# Reading the interface between a minibinder and a TOBE domain

A loop valine sits at the center of this site, offering a small hydrophobic surface among backbone groups and charged side chains. It belongs to the target, a bacterial TOBE domain-containing protein, and facing it is an 89-residue helical minibinder.

Target sequence: MNTLTGIINAIDSDGSLSLVDIAVAGTHTMSALVVETPEQCPWLRQGNNVRVLFKETEVSIAKELRGQISLRNRLSATVTAVRSEGMLAEISLDFAGQQIVSIITSRSARRMELKVGDGVEWLVKANEISLSG

Starting binder: SEARVAEYRRRIAELFRDARAAGLPFRSAFAIYLALKQYLVLVADGSADPARARRVTEHSLRQLDQVPDPERERLKRQLRRLIRDIDND

Here is the predicted structure of the unmutated complex.
Amino acid sequence: MNTLTGIINAIDSDGSLSLVDIAVAGTHTMSALVVETPEQCPWLRQGNNVRVLFKETEVSIAKELRGQISLRNRLSATVTAVRSEGMLAEISLDFAGQQIVSIITSRSARRMELKVGDGVEWLVKANEISLSG
Amino acid sequence: SEARVAEYRRRIAELFRDARAAGLPFRSAFAIYLALKQYLVLVADGSADPARARRVTEHSLRQLDQVPDPERERLKRQLRRLIRDIDND
């Protein structure tokens, strides 16, 4: 389980879903799609601290990706470890001094030639984020 | 355990499909799916609390009110069993 701490920057709610922007690791922003609303949820307030949780298997890696992609969370990091075991590869990332882990196929890790020291982006969909206030 | 978390994920996905087949609008079925999926993460992390469990349950039951009987009551029982099993694990 990947865990970050952050501060809620903005909440855009349509009455049944909320899109929450969270400042993480200083100047970076993540977005989470949640079913809570500010009216029904005391911790869901601009300026509040939250924990941001997402699974390693929901983290994608991009290397030199150009253009637009619908995944809302797209953040730069450096590869610190590549561990392949059978069909899966565990990729450890340094994201602004914090560890992020991605689990991808070993085939993808080989085809991308992921190595320690590589600059990459890690991606996760807003609906794969859980918030704990 | 990992095996139990995977089982609960399958049951959450099954509830979504069954609700859609019973005529629940996509937005309402997705809201149930999202709430349960995110709740399961908090349970697995040890961050779930009774107030969150109650809100997820009440929110999800309210969405199922849109389904006509007898499917509504069947889906509500399926939901209650799923949450009970998650909470007692």

All the structures and binding outcomes discussed here come from computational prediction, with nothing measured.

That valine is the target's Val35. In the starting design, binder helix 2 runs across it and supplies most of the interface, from Arg27, paired with target Asp14, to Asp45, paired with target Arg51. Helix 3 contributes around target Val35 and Glu36. Each variant is made from the best design so far, called the working design, and compared with it.

## 1. A44E

Binder Ala44, late in helix 2, has no consistent contact with the target. With A44E introduced, predicted affinity falls, so the starting sequence remains the working design.

The glutamate lies against target Met1 and forms a salt bridge with target Lys55, but the whole binder shifts. Helix 1 picks up contacts with target Trp43 and Val35, while binder Leu42 leaves target Ser132, binder Ser47 loses its hydrogen bond to target Arg51, and binder Arg52 loses its salt bridge to target Glu36. The rearrangement probably costs more than the new pairing earns.

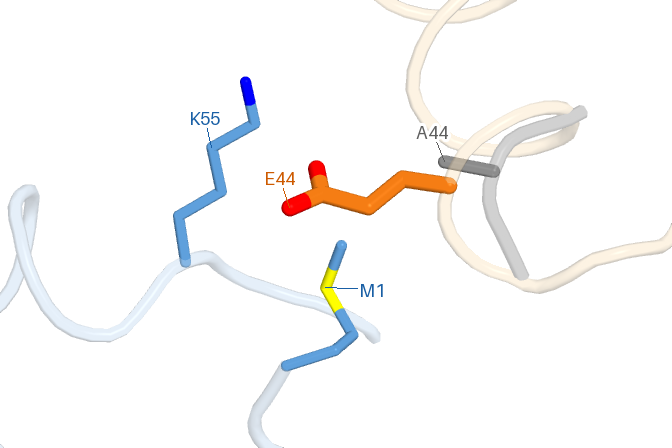
A44E beside target Met1 and Lys55, with the old side chain in gray, the new one in orange and target residues in blue. Dashes in these pictures mark polar contacts in a single prediction; the text follows the consensus of the predictions, so the two can differ.

## 2. S47K

Binder Ser47, in the loop after helix 2, hydrogen-bonds to target Arg51. As for S47K, this variant is predicted to bind far more loosely and is dropped.

The lysine rests against that arginine, bringing like charges together, and binder Leu42 loses contact with target Ser132. A long side chain may fit poorly here, with repulsion likely adding to the cost.

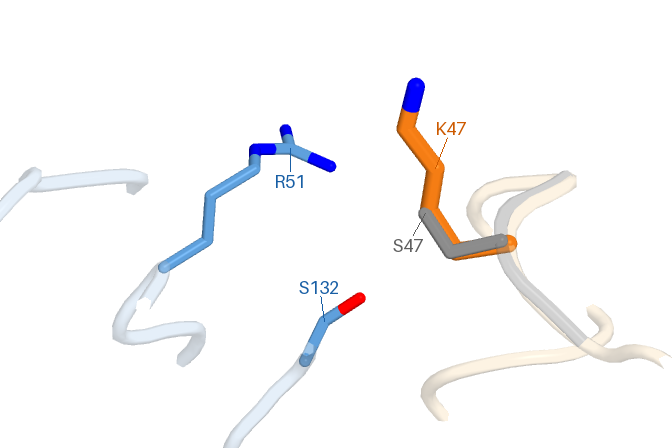
S47K with target Arg51 and Ser132.

## 3. A31I

Binder Ala31, on helix 2, only grazes target Val35. If A31I is made, binding is predicted to be better, and the mutation joins the working design.

Isoleucine reaches target Leu17. The likely benefit is burial of hydrophobic surface that alanine's methyl group is too short to cover.

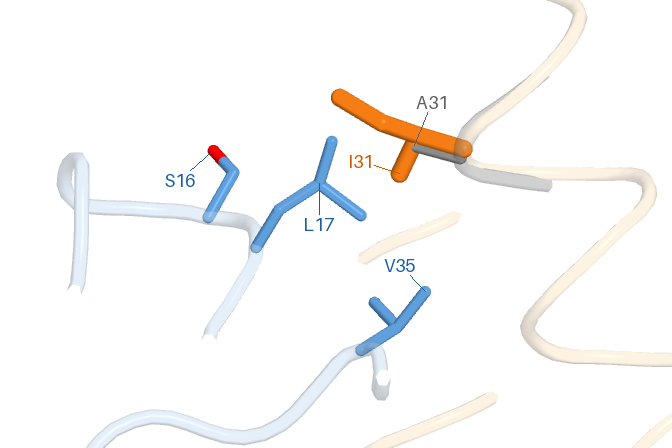
A31I with target Ser16, Leu17 and Val35.

## 4. L34I

Binder Leu34, midway along helix 2, nestles against target Leu33, Val35 and Asn127. The predicted outcome for L34I is essentially no change in affinity, so leucine stays.

Isoleucine keeps the hydrophobic partners but lets go of the asparagine. Elsewhere, binder Gln38 gains a hydrogen bond to the backbone of target Asn127, binder Arg9 trades its proximity to target Lys55 for a salt bridge with target Glu58, and binder Leu42 meets target Ser130. These adjustments may offset the lost packing.

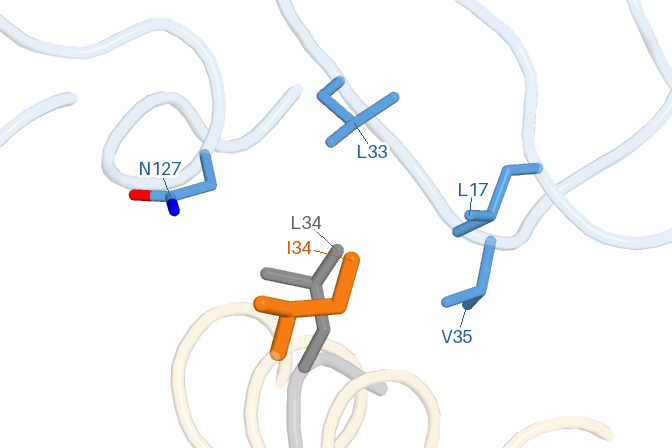
L34I among target Leu17, Leu33, Val35 and Asn127.

## 5. L34P/R62S

This variant changes binder Leu34, which covers target Leu33, Val35 and Asn127, and binder Arg62 on helix 3, which just brushes target Gln40. The L34P/R62S substitutions sharply reduce predicted affinity, and neither is kept.

The binder can no longer be placed with confidence, so there are no new contacts to read. Proline is the natural suspect, since it lacks the backbone NH a helix needs and could distort helix 2. Neither mutation is tested alone, however.

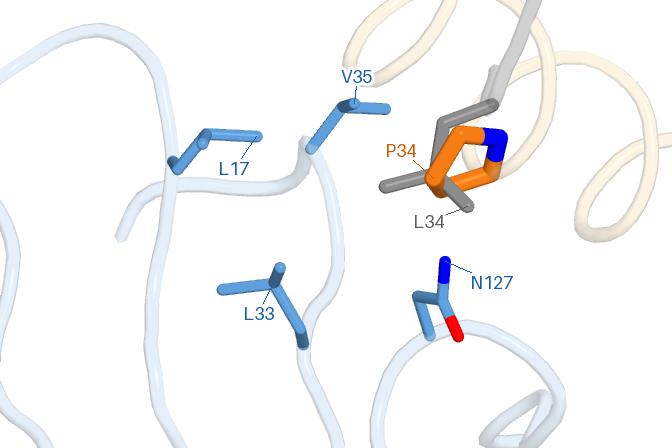
L34P with target Leu17, Leu33, Val35 and Asn127.

## 6. S47M/R55T

In the working design, binder Ser47 only skims target Arg51 and Ser132. Binder Arg55, on helix 3, forms a salt bridge with target Glu36 and leans on target Gln40. Should S47M/R55T be made, recognition of the target is expected to deteriorate greatly, so the pair is discarded.

Methionine settles against target Arg51 and Leu53, while threonine makes no lasting contact. Binder Asp45 also loses its salt bridge with target Arg51, and binder Gln38 comes off target Val34. Crowding by methionine, removal of the arginine or both could be responsible.

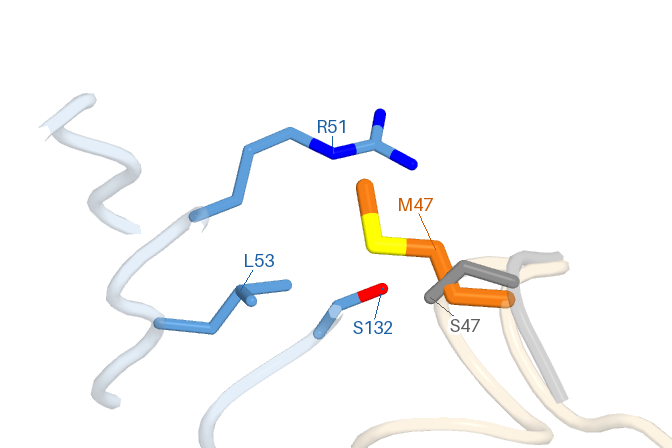
S47M beside target Arg51, Leu53 and Ser132.

## 7. I31L

Binder Ile31 rests on target Leu17. With I31L introduced, computed affinity holds roughly steady, and isoleucine is retained.

Leucine reaches the same partner and also touches target Ser16. This suggests that hydrophobic reach matters more here than where the side chain branches.

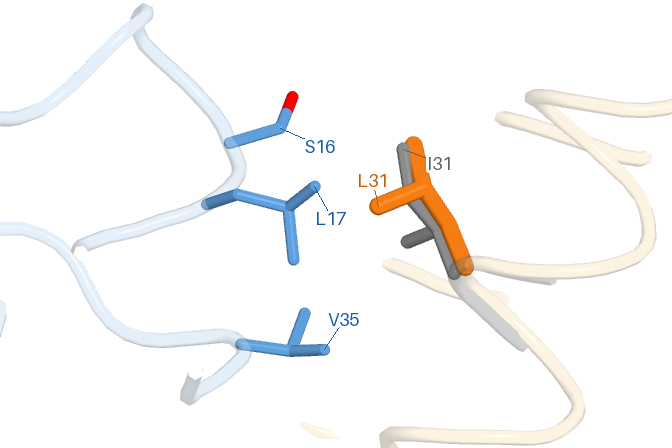
I31L with target Ser16, Leu17 and Val35.

## 8. Q38R

Binder Gln38, on helix 2, hydrogen-bonds to the backbone of target Leu33 and Ile129 and lies against target Val34. In the case of Q38R, the modelled binder holds the target more loosely, so glutamine stays.

Arginine contacts target Val35 instead and forms a salt bridge with target Glu36. The glutamine's backbone bonds disappear, as does the one from binder Arg52 to target Leu131. An amide can both donate and accept hydrogen bonds, and a new charge pair seems a poor exchange for that fit to the backbone.

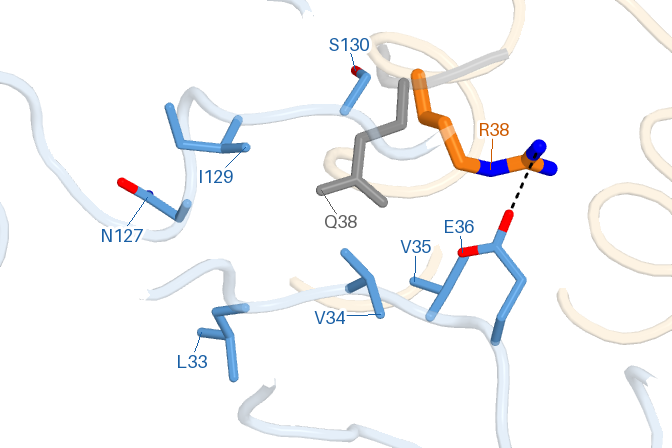
Q38R with target residues including Leu33, Val34, Val35, Glu36 and Ile129.

## 9. Q38F/S47H

Binder Gln38 bridges the backbone of target Leu33 and Ile129, while binder Ser47 lightly touches target Arg51 and Ser132. If Q38F/S47H is made, binding is expected to be far poorer, and the working design stands.

No reliable binding geometry emerges. Phenylalanine cannot replace the amide's hydrogen bonds, and histidine enlarges the loop residue, but their effects cannot be separated.

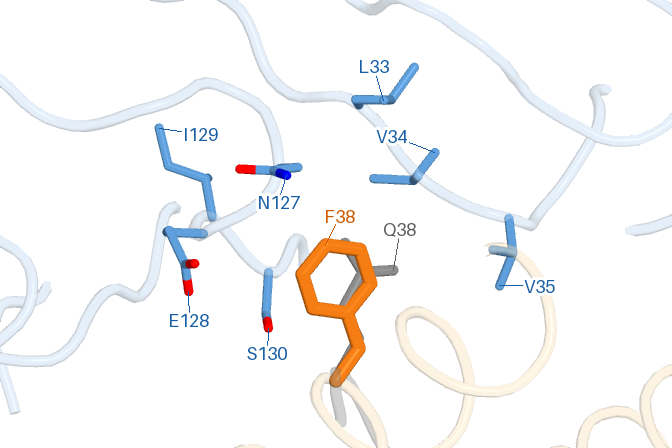
Q38F with target residues including Leu33, Val34, Ile129 and Ser130.

## 10. A35L

Binder Ala35, on helix 2, sits directly against target Val35. For A35L, the predicted outcome is a loss of affinity, and alanine is kept.

Leucine touches the same valine and finds no additional partner. Binder Arg9, Arg27 and Phe30 gain contacts, but binder Arg52 loses its hydrogen bond to the backbone of target Leu131. Alanine plausibly fills the available space already, so extra bulk may disturb how the helices sit.

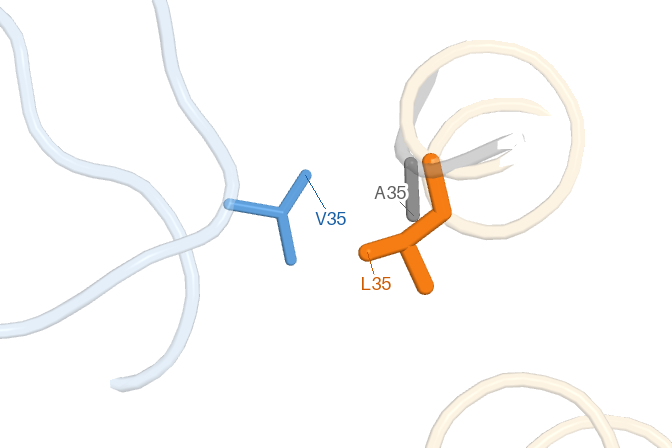
A35L against target Val35.

## 11. L34Q

Binder Leu34 presents a nonpolar side chain to target Leu33, Val35 and Asn127. The L34Q substitution is about neutral for predicted affinity and is not carried forward.

Glutamine still lies against target Val35 and Asn127 and adds hydrogen bonds to the backbone of target Leu33 and Asn127. Binder Phe30 now touches target Leu33. The new bonds may just repay the cost of stripping water from a polar group.

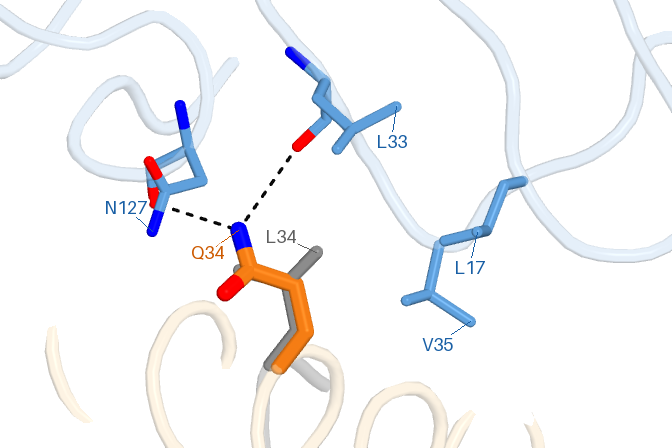
L34Q among target Leu17, Leu33, Val35 and Asn127.

## 12. R52H

Binder Arg52, on helix 3, forms a salt bridge with target Glu36 and a hydrogen bond to the backbone of target Leu131. Should R52H be made, recognition is predicted to continue largely unaltered, and arginine stays.

Histidine hardly reaches the glutamate, while binder Leu42 gains contact with target Ser130. The contacts do not readily explain why so little changes, although binder Arg55 also pairs with target Glu36 in the working design and may cover for the loss.

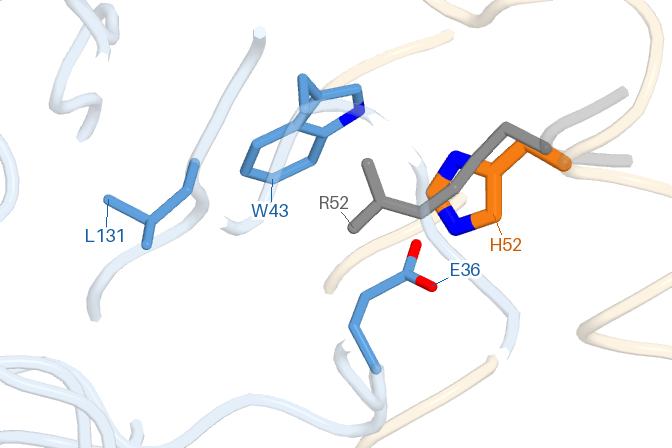
R52H with target Glu36, Trp43 and Leu131.

## 13. K37H

Binder Lys37, on helix 2, makes a salt bridge with target Glu128 and a hydrogen bond to the backbone of target Asn127. With K37H introduced, modelled affinity drops, so the mutation is left out.

Histidine manages only a hydrogen bond to the glutamate, and binder Phe30 gains contact with target Leu33. Being shorter and mostly uncharged at neutral pH, histidine probably lacks the reach and charge this position uses.

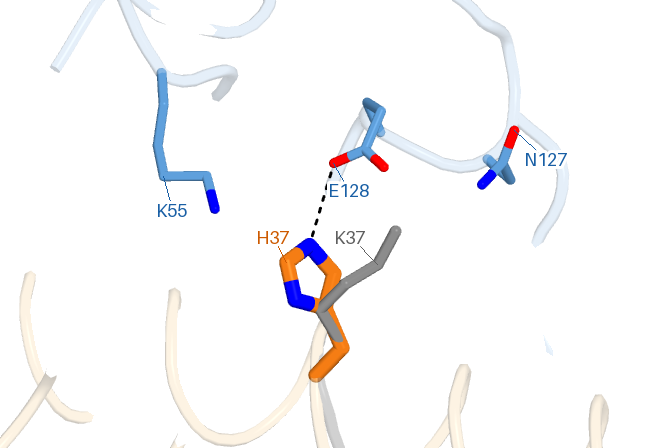
K37H with target Lys55, Asn127 and Glu128.

## 14. H59G

Binder His59, on helix 3, lies against target Ser16 and Val35. As for H59G, it is predicted to bind much like the working design and is not adopted.

Glycine has no stable target contact, and binder Gln38 loses its packing against target Val34. The histidine's contacts apparently contribute little overall.

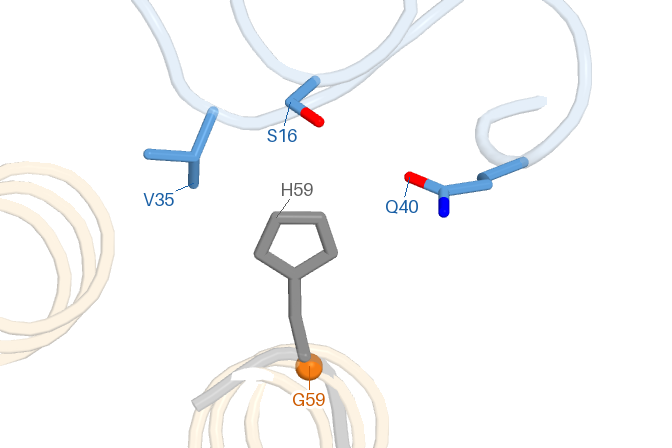
H59G with target Ser16, Val35 and Gln40.

## 15. A44E

Binder Ala44 still has no regular target partner in the working design, which now carries A31I. If A44E is made here, binding is expected to be better, and the mutation is carried forward.

The glutamate forms a salt bridge with target Lys55, this time without the shift or lost contacts of variant 1. The two backgrounds differ only at binder position 31, so Ile31 may steady the binder enough to add the charge pair without disruption. A mutation's effect can depend on what is already in place.

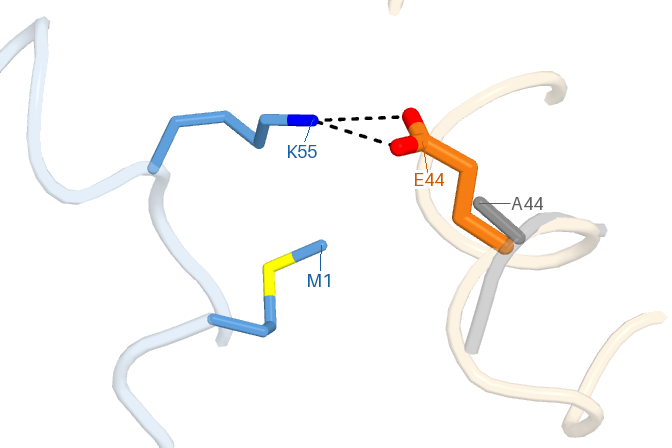
A44E beside target Met1 and Lys55.

## 16. A13G/H59E

Binder Ala13, on helix 1, has no persistent target contact. Binder His59 now touches target Val35 and hydrogen-bonds to target Gln40. The predicted outcome for A13G/H59E is a gain of affinity, and both mutations enter the working design.

Glycine likewise finds no partner, while glutamate lies against target Ser16 and hydrogen-bonds to it. Binder Arg27 gains a hydrogen bond to the backbone of target Asp14, and binder Ile31 meets target Ser16. A closer fit along this target loop is a plausible explanation, but neither mutation can be credited alone.

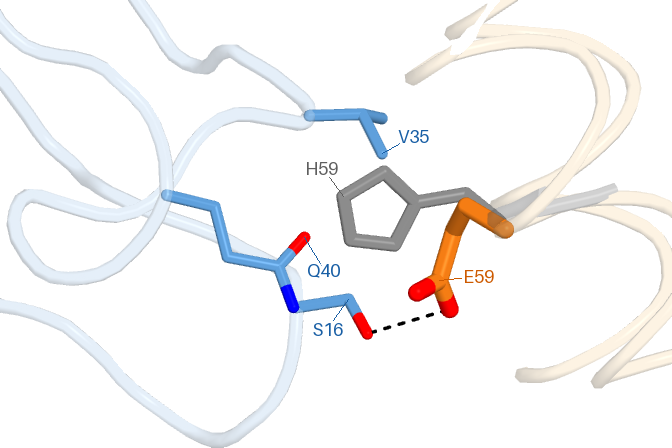
H59E with target Ser16, Val35 and Gln40.

## The final design

The best design is variant 16, which carries A13G/A31I/A44E/H59E. It is predicted to bind far better than the starting design, and its interface is modelled with confidence.

Final binder: SEARVAEYRRRIGELFRDARAAGLPFRSAFIIYLALKQYLVLVEDGSADPARARRVTEESLRQLDQVPDPERERLKRQLRRLIRDIDND

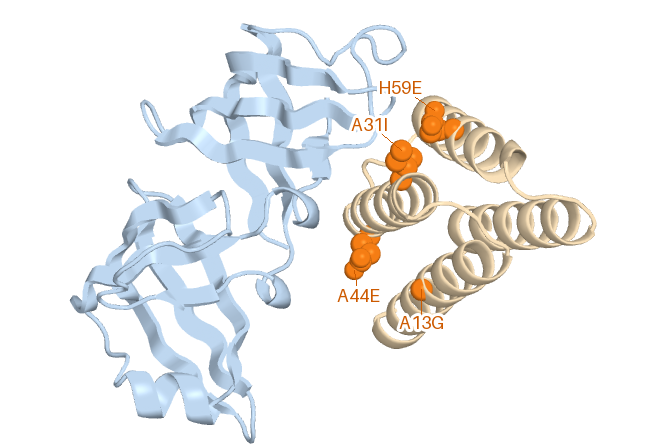
The whole final complex, with the target in pale blue, the binder in pale orange and side chains that differ from the start as orange spheres.

## What this target wants from a binder

The predictions favor a helix seated closely over target Val35. On the binder, that means isoleucine or leucine at 31 to reach target Leu17, a small alanine at 35, and glutamine at 38 to hydrogen-bond to the target backbone. Binder position 34 accepts leucine, isoleucine or glutamine about equally.

Around that center, the favored design matches charges. Binder Lys37 pairs with target Glu128, and binder Glu44 with target Lys55, though the latter helps only in the background containing Ile31. Binder Arg27 and Asp45 pair with target Asp14 and Arg51, but neither is varied. Helix 3 looks more forgiving at positions 52 and 59, and binder Glu59, which reaches target Ser16, is favored together with Gly13.

The predictions argue against leucine at binder position 35, histidine at 37, arginine at 38 and especially lysine at 47. Proline at 34, phenylalanine at 38, other large residues at 47 and removal of Arg55 also look risky, although that evidence comes only from paired mutations.